# Fitting a nanobody to a charged helical surface on AdaA

How do you grip a surface where nonpolar side chains lie among arginines and glutamates? Covering the greasy parts pays, but stripping water from a charge is costly unless the binder offers something in return. That was the problem posed by this largely helical site on AdaA, a bifunctional transcriptional activator and DNA repair enzyme from the Terrabacteria group.

The target sequence was: MSRTVEETNRRMLRARDAMDRAYAQPLDVPALARIAHVSPAHFARTFRATFGETPHRYLQRRRVERAMFLLRETDRSVTDICYEVGFGSTGTFSRTFRDIVGRSPRTYRKETAAVNVPTCFTKAWTRPTG

The starting nanobody was: QVQLVESGGGLVQAGGSLRLSCAASRRLAYFNTVAWFRQAPGKEREFVAKIRILKGTTTYGDSVKGRFTISRDKGKNTVYLQMDSLKPEDTAVYYCAAEAGLLGGERASEYDYWGQGTQVTVSS

Backbone model:
């Protein structure tokens, strides 16, 4: 009994790992269900019981996480990032991103941009004669 | 250069309270996930609490749920851990940790930035 639960948990972790590797691709429930040794119809319920969220929600979070990285670390357009991480439309991307992150992609980029320390905050020695 | 600096630790009697602070050298919005971990002598590092900075959602470890509260003040670039009803088993070095995305959960390996830690000692 406990060994069977442990095996189910390990298989669900392997399915989640497969989702991590292929987050930009459409959700392939039949393939994930085979990894987890459950039927496709049962997969989402078992996944939620194991991880506390649906496979679709988990996938959205992984896509948003990658988008956050690209928004912080590159100058790529919001539109290009949307499609690179696997969203099918910019509308869905923006709504999902705001729901998960609490800000639109554009506002997130603006708020996380490196802000140079204003000269007045550095040190008095920057003007030794003054 | 990212720095996290913890403060507010010290010696307190059982049943007492402390508030820890984690000051960040960048805007907190950059760190979407900030967490507290603790490590008692001879034990592994334990998840205490985390907060999603932009959304404000919080998660707590089972051993502290109901007694500890994590919060943030984005204007001061500071995350707090209010610790109430302290017990001797809460004695540990408390670490502030952060990462810029959504991957930070309850495992220490999921966090990229760490403070140096602050000691909390709860006497019986």
């Amino acid at each position: 009994m406990s060994r069977t639960v442990e095996e189910t948990n390990r298989r669900m972790l392997r399915a989640r790992d497969a989702m991590d590797r292929a987050y930009a691709q459409p959700l392939d429930v039949p393939a994930l269900a085979r990894i987890a040794h459950v039927s496709p119809a049962h997969f989402a319920r078992t996944f939620r019981a194991t991880f506390g969220e649906t496979p679709h929600r988990y996938l959205q979070r992984r896509r948003v996480e990658r988008a956050m990285f690209l928004l912080r670390e590159t100058d790529r357009s919001v539109t290009d990032i949307c499609y690179e991480v696997g969203f099918g439309s910019t509308g869905t991307f923006s709504r999902t991103f705001r729901d998960i992150v609490g800000r639109s992609p554009r506002t997130y980029r603006k708020e996380t941009a490196a802000v140079n320390v204003p000269t007045c905050f550095t040190k008095a020695w920057t003007r030794p004669t003054g | 250069q990212v720095q996290l600096v913890e403060s507010g630790g010290g010696l307190v009697q059982a049943g007492g309270s402390l508030r820890l602070s984690c000051a960040a050298s960048r805007r907190l919005a950059y760190f979407n996930t900030v967490a507290w971990f603790r490590q008692a002598p001879g034990k592994e590092r334990e998840f205490v609490a985390k907060i999603r900075i932009l959304k404000g959602t919080t998660t707590y470890g089972d051993s502290v749920k109901g007694r500890f509260t994590i919060s943030r003040d984005k204007g001061k670039n500071t995350v707090y851990l209010q610790m109430d009803s302290l017990k001797p088993e809460d004695t540990a070095v408390y670490y502030c940790a952060a990462e810029a995305g959504l991957l930070g959960g309850e495992r220490a390996s999921e966090y990229d930035y760490w403070g140096q830690g602050t000691q909390v000692t709860v006497s019986s």

Every structure and outcome here reflects a computational prediction of the interface, not an experiment. Residues are numbered sequentially along each chain, rather than by an antibody scheme. Each variant was built on the best design so far, the incumbent, and compared with it.

## 1. Arg27 to Tyr

We begin in CDR1, where changing Arg27 to Tyr ranked far worse. The arginine had hydrogen-bonded to the backbone of target Glu111 and lain against that residue and Val115. The variant could not be placed reliably, so we can only infer that a rigid ring was a poor substitute for a flexible hydrogen-bond donor.

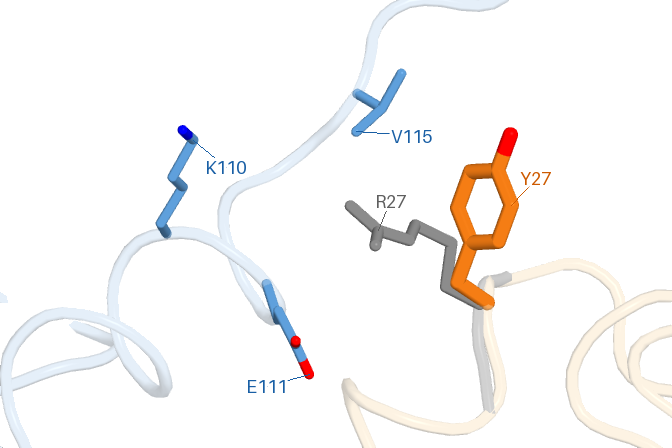
Arg27 to Tyr is laid onto the incumbent's pose, with the old side chain gray, the new one orange, and target Lys110, Glu111 and Val115 blue. Here and below, any dashes link polar atoms that lie close in one sampled model; a bond that most other predictions lack is treated as absent in the text.

## 2. Leu54 to Trp

Changing Leu54 to Trp in CDR2 sharply decreased predicted affinity. Leucine had rested against target Arg103 and Tyr108, whereas tryptophan gave no dependable binding geometry. Its double ring may have been too large for that space.

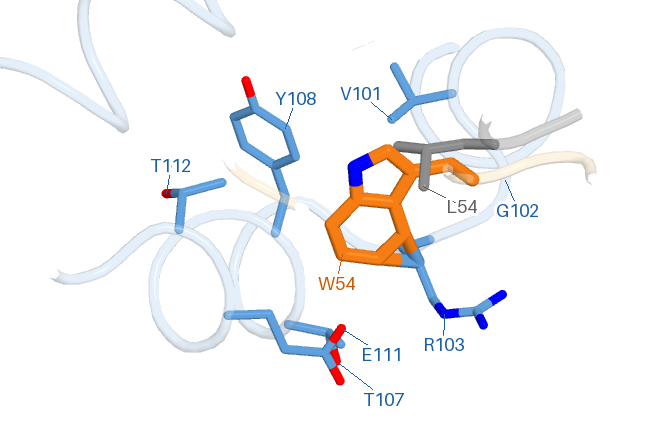
Leu54 to Trp is shown near target Val101, Arg103, Tyr108 and Glu111.

## 3. Ala100 to Val

In CDR3, Ala100 to Val ranked worse. Both residues sat against target Arg72 and hydrogen-bonded to it through their backbone, so the contacts did not explain the loss. Perhaps a branched side chain suited the loop less well.

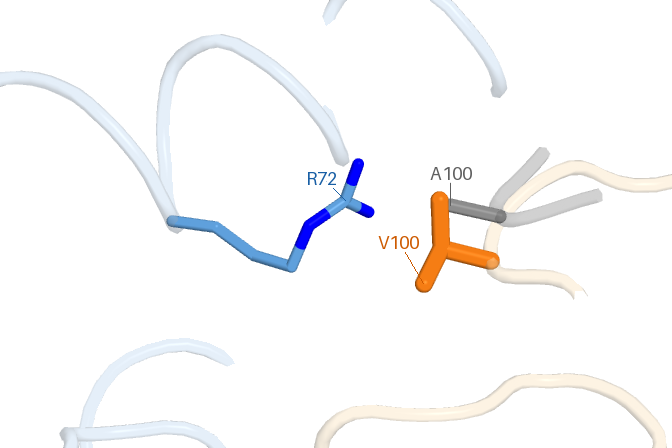
Ala100 to Val appears beside target Arg72.

## 4. Lys55 to Tyr

Predicted affinity decreased steeply with Lys55 to Tyr in CDR2. Lysine had made a hydrogen bond to the backbone of target Asp99, near the end of a helix, and the variant had no convincing fit. Exposed carbonyls at a helix end often welcome a positive charge, which tyrosine could not supply.

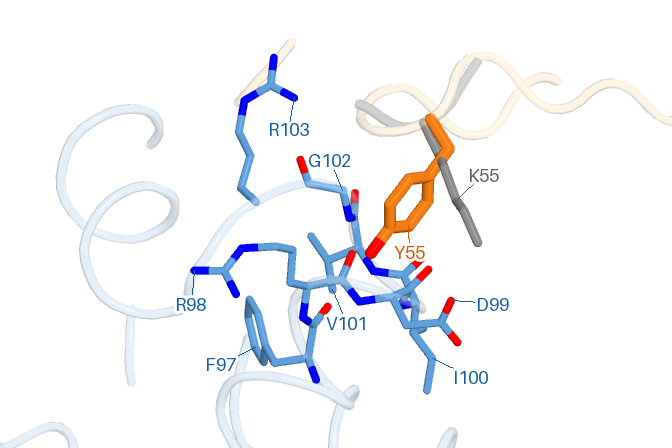
Lys55 to Tyr is overlaid on the incumbent's pose near target Asp99, Val101 and Gly102.

## 5. Ala29 to Ser, Asn32 to Met, Lys55 to Arg

This variant combined Ala29 to Ser and Asn32 to Met in CDR1 with Lys55 to Arg, and ranked far worse. The original residues had met target Glu111, Met68 and Asp99, respectively. No trustworthy arrangement emerged for their replacements, and this result alone could not apportion blame.

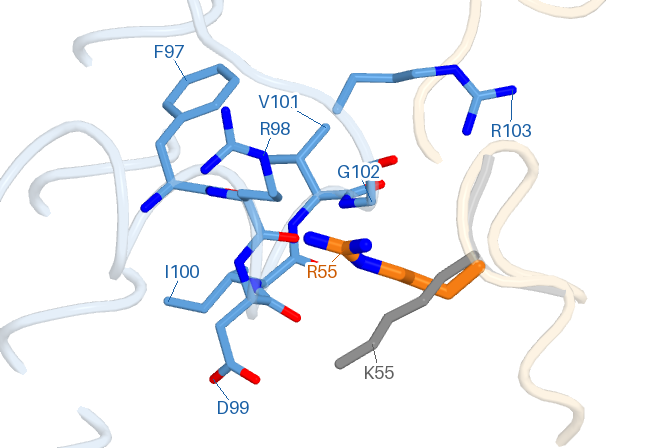
Lys55 to Arg is superimposed on the incumbent's pose beside target Asp99, Val101 and Gly102.

## 6. Leu54 to Tyr, Ala100 to Leu, Leu103 to Gly

Together, Leu54 to Tyr, Ala100 to Leu and Leu103 to Gly greatly decreased predicted affinity. The incumbent had used Leu54 against target Arg103 and Tyr108, Ala100 against target Arg72, and CDR3's Leu103 against target Glu65. The variant's placement was uncertain. Extra bulk at binder position 100 was one suspect, given the valine result.

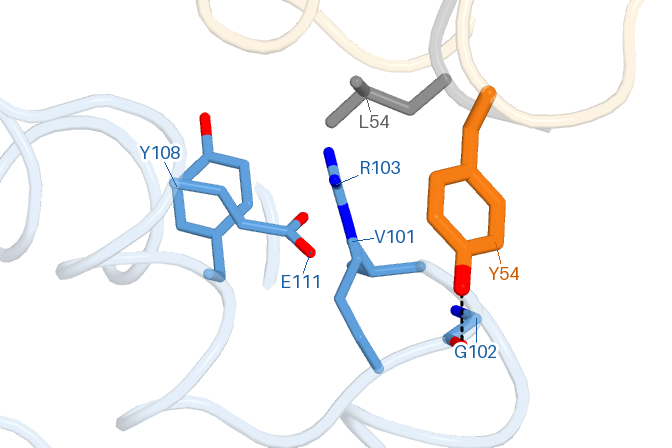
Leu54 to Tyr is drawn with target Val101, Arg103 and Tyr108.

## 7. Arg27 to Pro, Arg52 to Lys, Ala100 to Phe

A far worse ranking followed Arg27 to Pro, Arg52 to Lys and Ala100 to Phe. Binder Arg52, in CDR2, had no consistent partner, but the other two had hydrogen-bonded to target Glu111 and Arg72. With no credible complex to inspect, we might suspect proline's lack of a donor or crowding by phenylalanine.

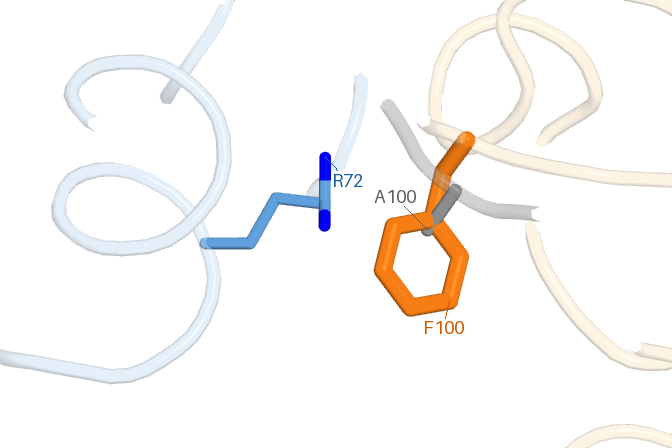
Ala100 to Phe is shown next to target Arg72.

## 8. Arg27 to His

On its own, Arg27 to His ranked far worse. Arginine's contacts with target Glu111 and Val115 gave way to an unresolved binding mode. Histidine, like tyrosine, can donate a hydrogen bond, so the likelier difficulty was presenting it to the target backbone from a ring.

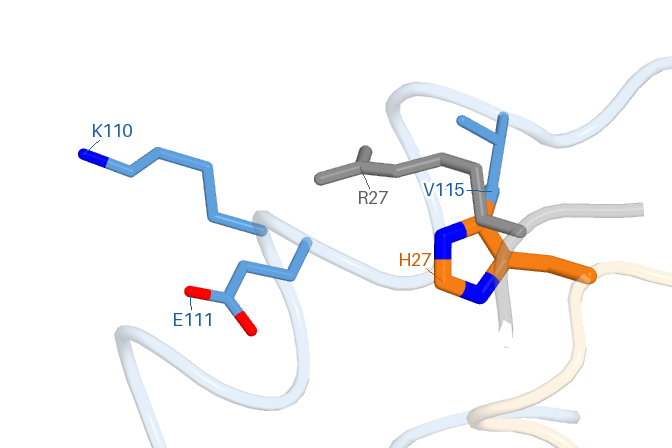
Arg27 to His appears with target Lys110, Glu111 and Val115.

## 9. Arg26 to Tyr, Leu54 to Gln, Leu102 to Ile

Predicted affinity decreased heavily with Arg26 to Tyr, Leu54 to Gln and Leu102 to Ile. CDR1's Arg26 had only grazed target Thr112 and Ala114, while CDR3's Leu102 had nestled among target Val64, Glu65, Met68 and Ile100. The variant found no clear position. Moving the branch in Leu102 or making binder position 54 polar could each have spoiled nonpolar packing.

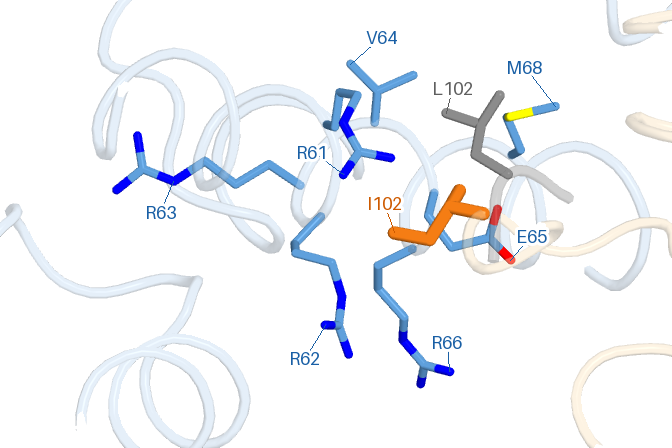
Leu102 to Ile is laid onto the incumbent's pose by target Arg61, Val64, Glu65 and Met68.

## 10. Leu54 to Met, Ala100 to Gly, Gly101 to His

The combination of Leu54 to Met, Ala100 to Gly and Gly101 to His ranked far worse. It removed the methyl group beside target Arg72, put a ring where CDR3's Gly101 had brushed target Glu65, and replaced the leucine on target Tyr108. The new contacts could not be trusted, although a reshaped CDR3 was a plausible cause.

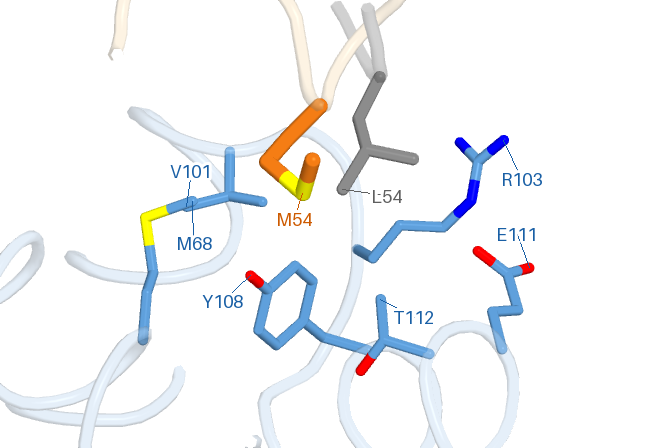
Leu54 to Met is shown among target Met68, Val101, Arg103 and Tyr108.

## 11. Tyr30 to Phe, Leu102 to Arg, Leu103 to Tyr

With Tyr30 to Phe, Leu102 to Arg and Leu103 to Tyr came a large decrease in predicted affinity. CDR1's Tyr30 had leaned on target Arg72 and hydrogen-bonded to Glu73. Losing its hydroxyl may have hurt, as may bringing a charge to target Val64 and Met68, but no reliable structure distinguished these possibilities.

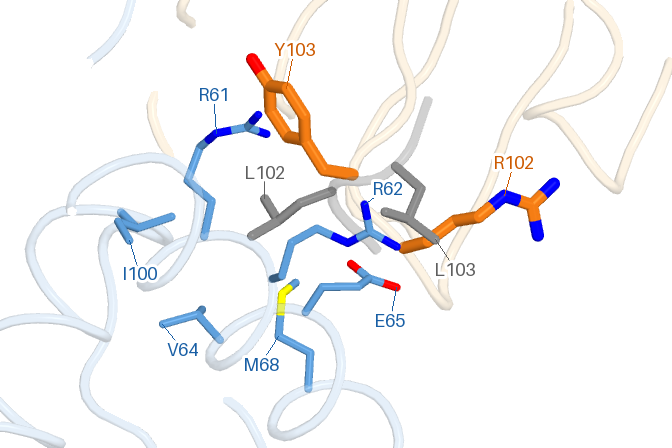
Leu102 to Arg and Leu103 to Tyr are overlaid on the incumbent's pose near target Val64, Glu65, Met68 and Ile100.

## 12. Ala29 to Ser

Ala29 to Ser, now alone, ranked far worse. Alanine had pressed against target Glu111, and one added hydroxyl left the nanobody without a well-defined placement. The spot may have been too tight, or offered the hydroxyl no partner. This change could have sufficed to sink variant 5.

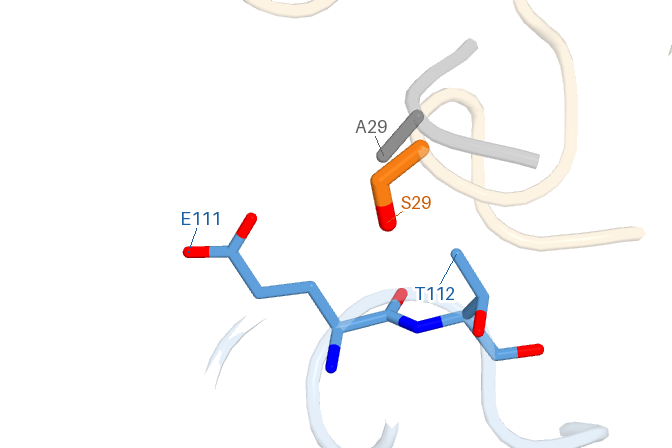
Ala29 to Ser is drawn beside target Glu111 and Thr112.

## 13. Leu103 to Ser

Changing the binder's Leu103 to Ser ranked better, and this variant became the incumbent. Leucine had lain against target Glu65, while serine only skimmed it. Why would less contact help? A small polar group probably suited this charged neighborhood better than a greasy one. Glycine had also removed the leucine in variant 6, but its effect was obscured by the accompanying changes.

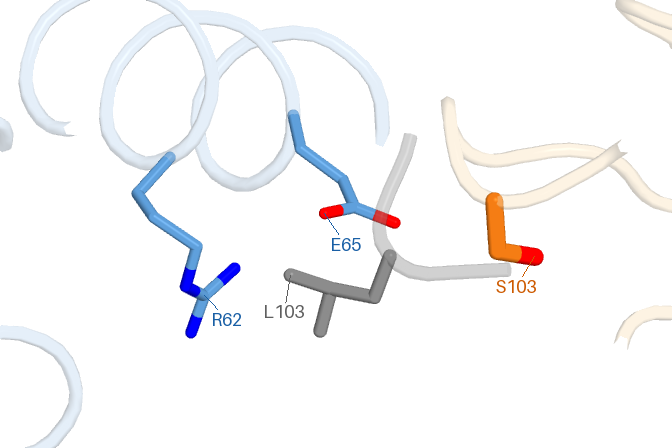
Leu103 to Ser appears near target Arg62 and Glu65.

## 14. Arg26 to Trp, Leu54 to Glu, Ala100 to Glu

Against the new incumbent, Arg26 to Trp, Leu54 to Glu and Ala100 to Glu ranked far worse. Binder Arg26 had made only glancing contact, while Leu54 and Ala100 had hydrogen-bonded through their backbones to target Arg103 and Arg72, respectively. Glutamates near those arginines might look attractive, yet no convincing complex formed. Opposite charges may have been unable to replace a close fit.

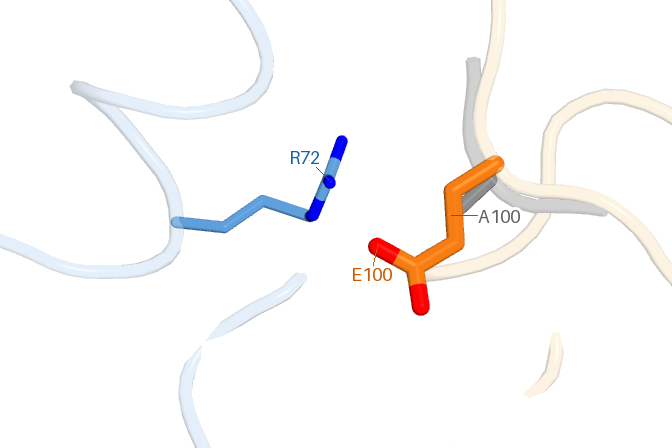
Ala100 to Glu is superimposed on the incumbent's pose beside target Arg72.

## 15. Arg27 to Gln, Leu54 to Phe, Glu106 to Arg

Predicted affinity increased with Arg27 to Gln, Leu54 to Phe and Glu106 to Arg, and all three were kept. In the incumbent, Arg27 had bonded to the backbone of target Lys110 and touched Val115. Glutamine instead hydrogen-bonded to the backbones of target Glu111, Thr112 and Ala113, a natural role for a flexible amide.

Phe54 lost leucine's backbone hydrogen bond to target Arg103, but extended its packing from target Arg103 and Tyr108 to include Val101 and Glu111. Position 106, in CDR3, had no persistent target contact before or after. Elsewhere, binder Asn32 and Ala100 regained packing against target Met68 and Arg72, while binder Glu99 came near the like charge of target Glu65. No single change could be given the credit.

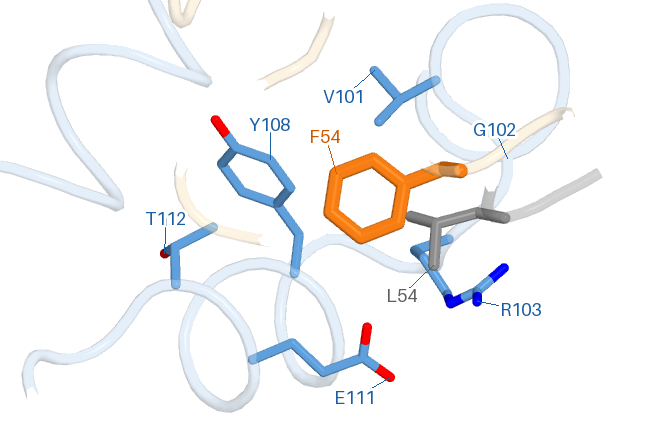
Leu54 to Phe is shown with target Val101, Arg103, Tyr108 and Glu111.

## What the predictions favored

The best design carried Arg27 to Gln, Leu54 to Phe, Leu103 to Ser and Glu106 to Arg. It ranked far better than the start, although its interface was predicted with only moderate confidence.

Its sequence was: QVQLVESGGGLVQAGGSLRLSCAASRQLAYFNTVAWFRQAPGKEREFVAKIRIFKGTTTYGDSVKGRFTISRDKGKNTVYLQMDSLKPEDTAVYYCAAEAGLSGGRRASEYDYWGQGTQVTVSS

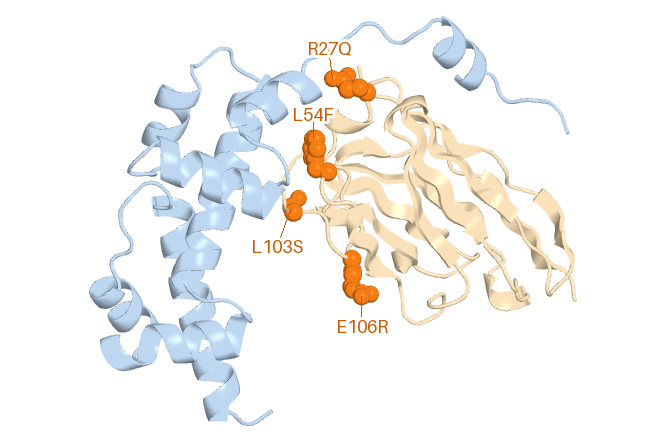
The whole final complex shows the target in pale blue and the binder in pale orange, with side chains that differ from the start as orange spheres.

So what did this target want? In CDR1, the predictions favored a flexible hydrogen-bonding side chain at 27 and alanine at 29, with Tyr30 reaching target Arg72 and Glu73. In CDR2, they favored leucine or phenylalanine at 54 and lysine at 55. In CDR3, they favored alanine at 100 and a small polar residue at 103, with Leu102 covering the target's nonpolar patch, though that leucine was never changed alone. Framework residues Val5, Ala23 and Ser25 also met target Phe121 or Trp125 in the final model, but went untested.

The predictions argued against rings at binder position 27, serine at 29, tryptophan at 54, tyrosine at 55 and added bulk at 100. For all the charge on this surface, they favored closely fitted packing and hydrogen bonds to the target's backbone.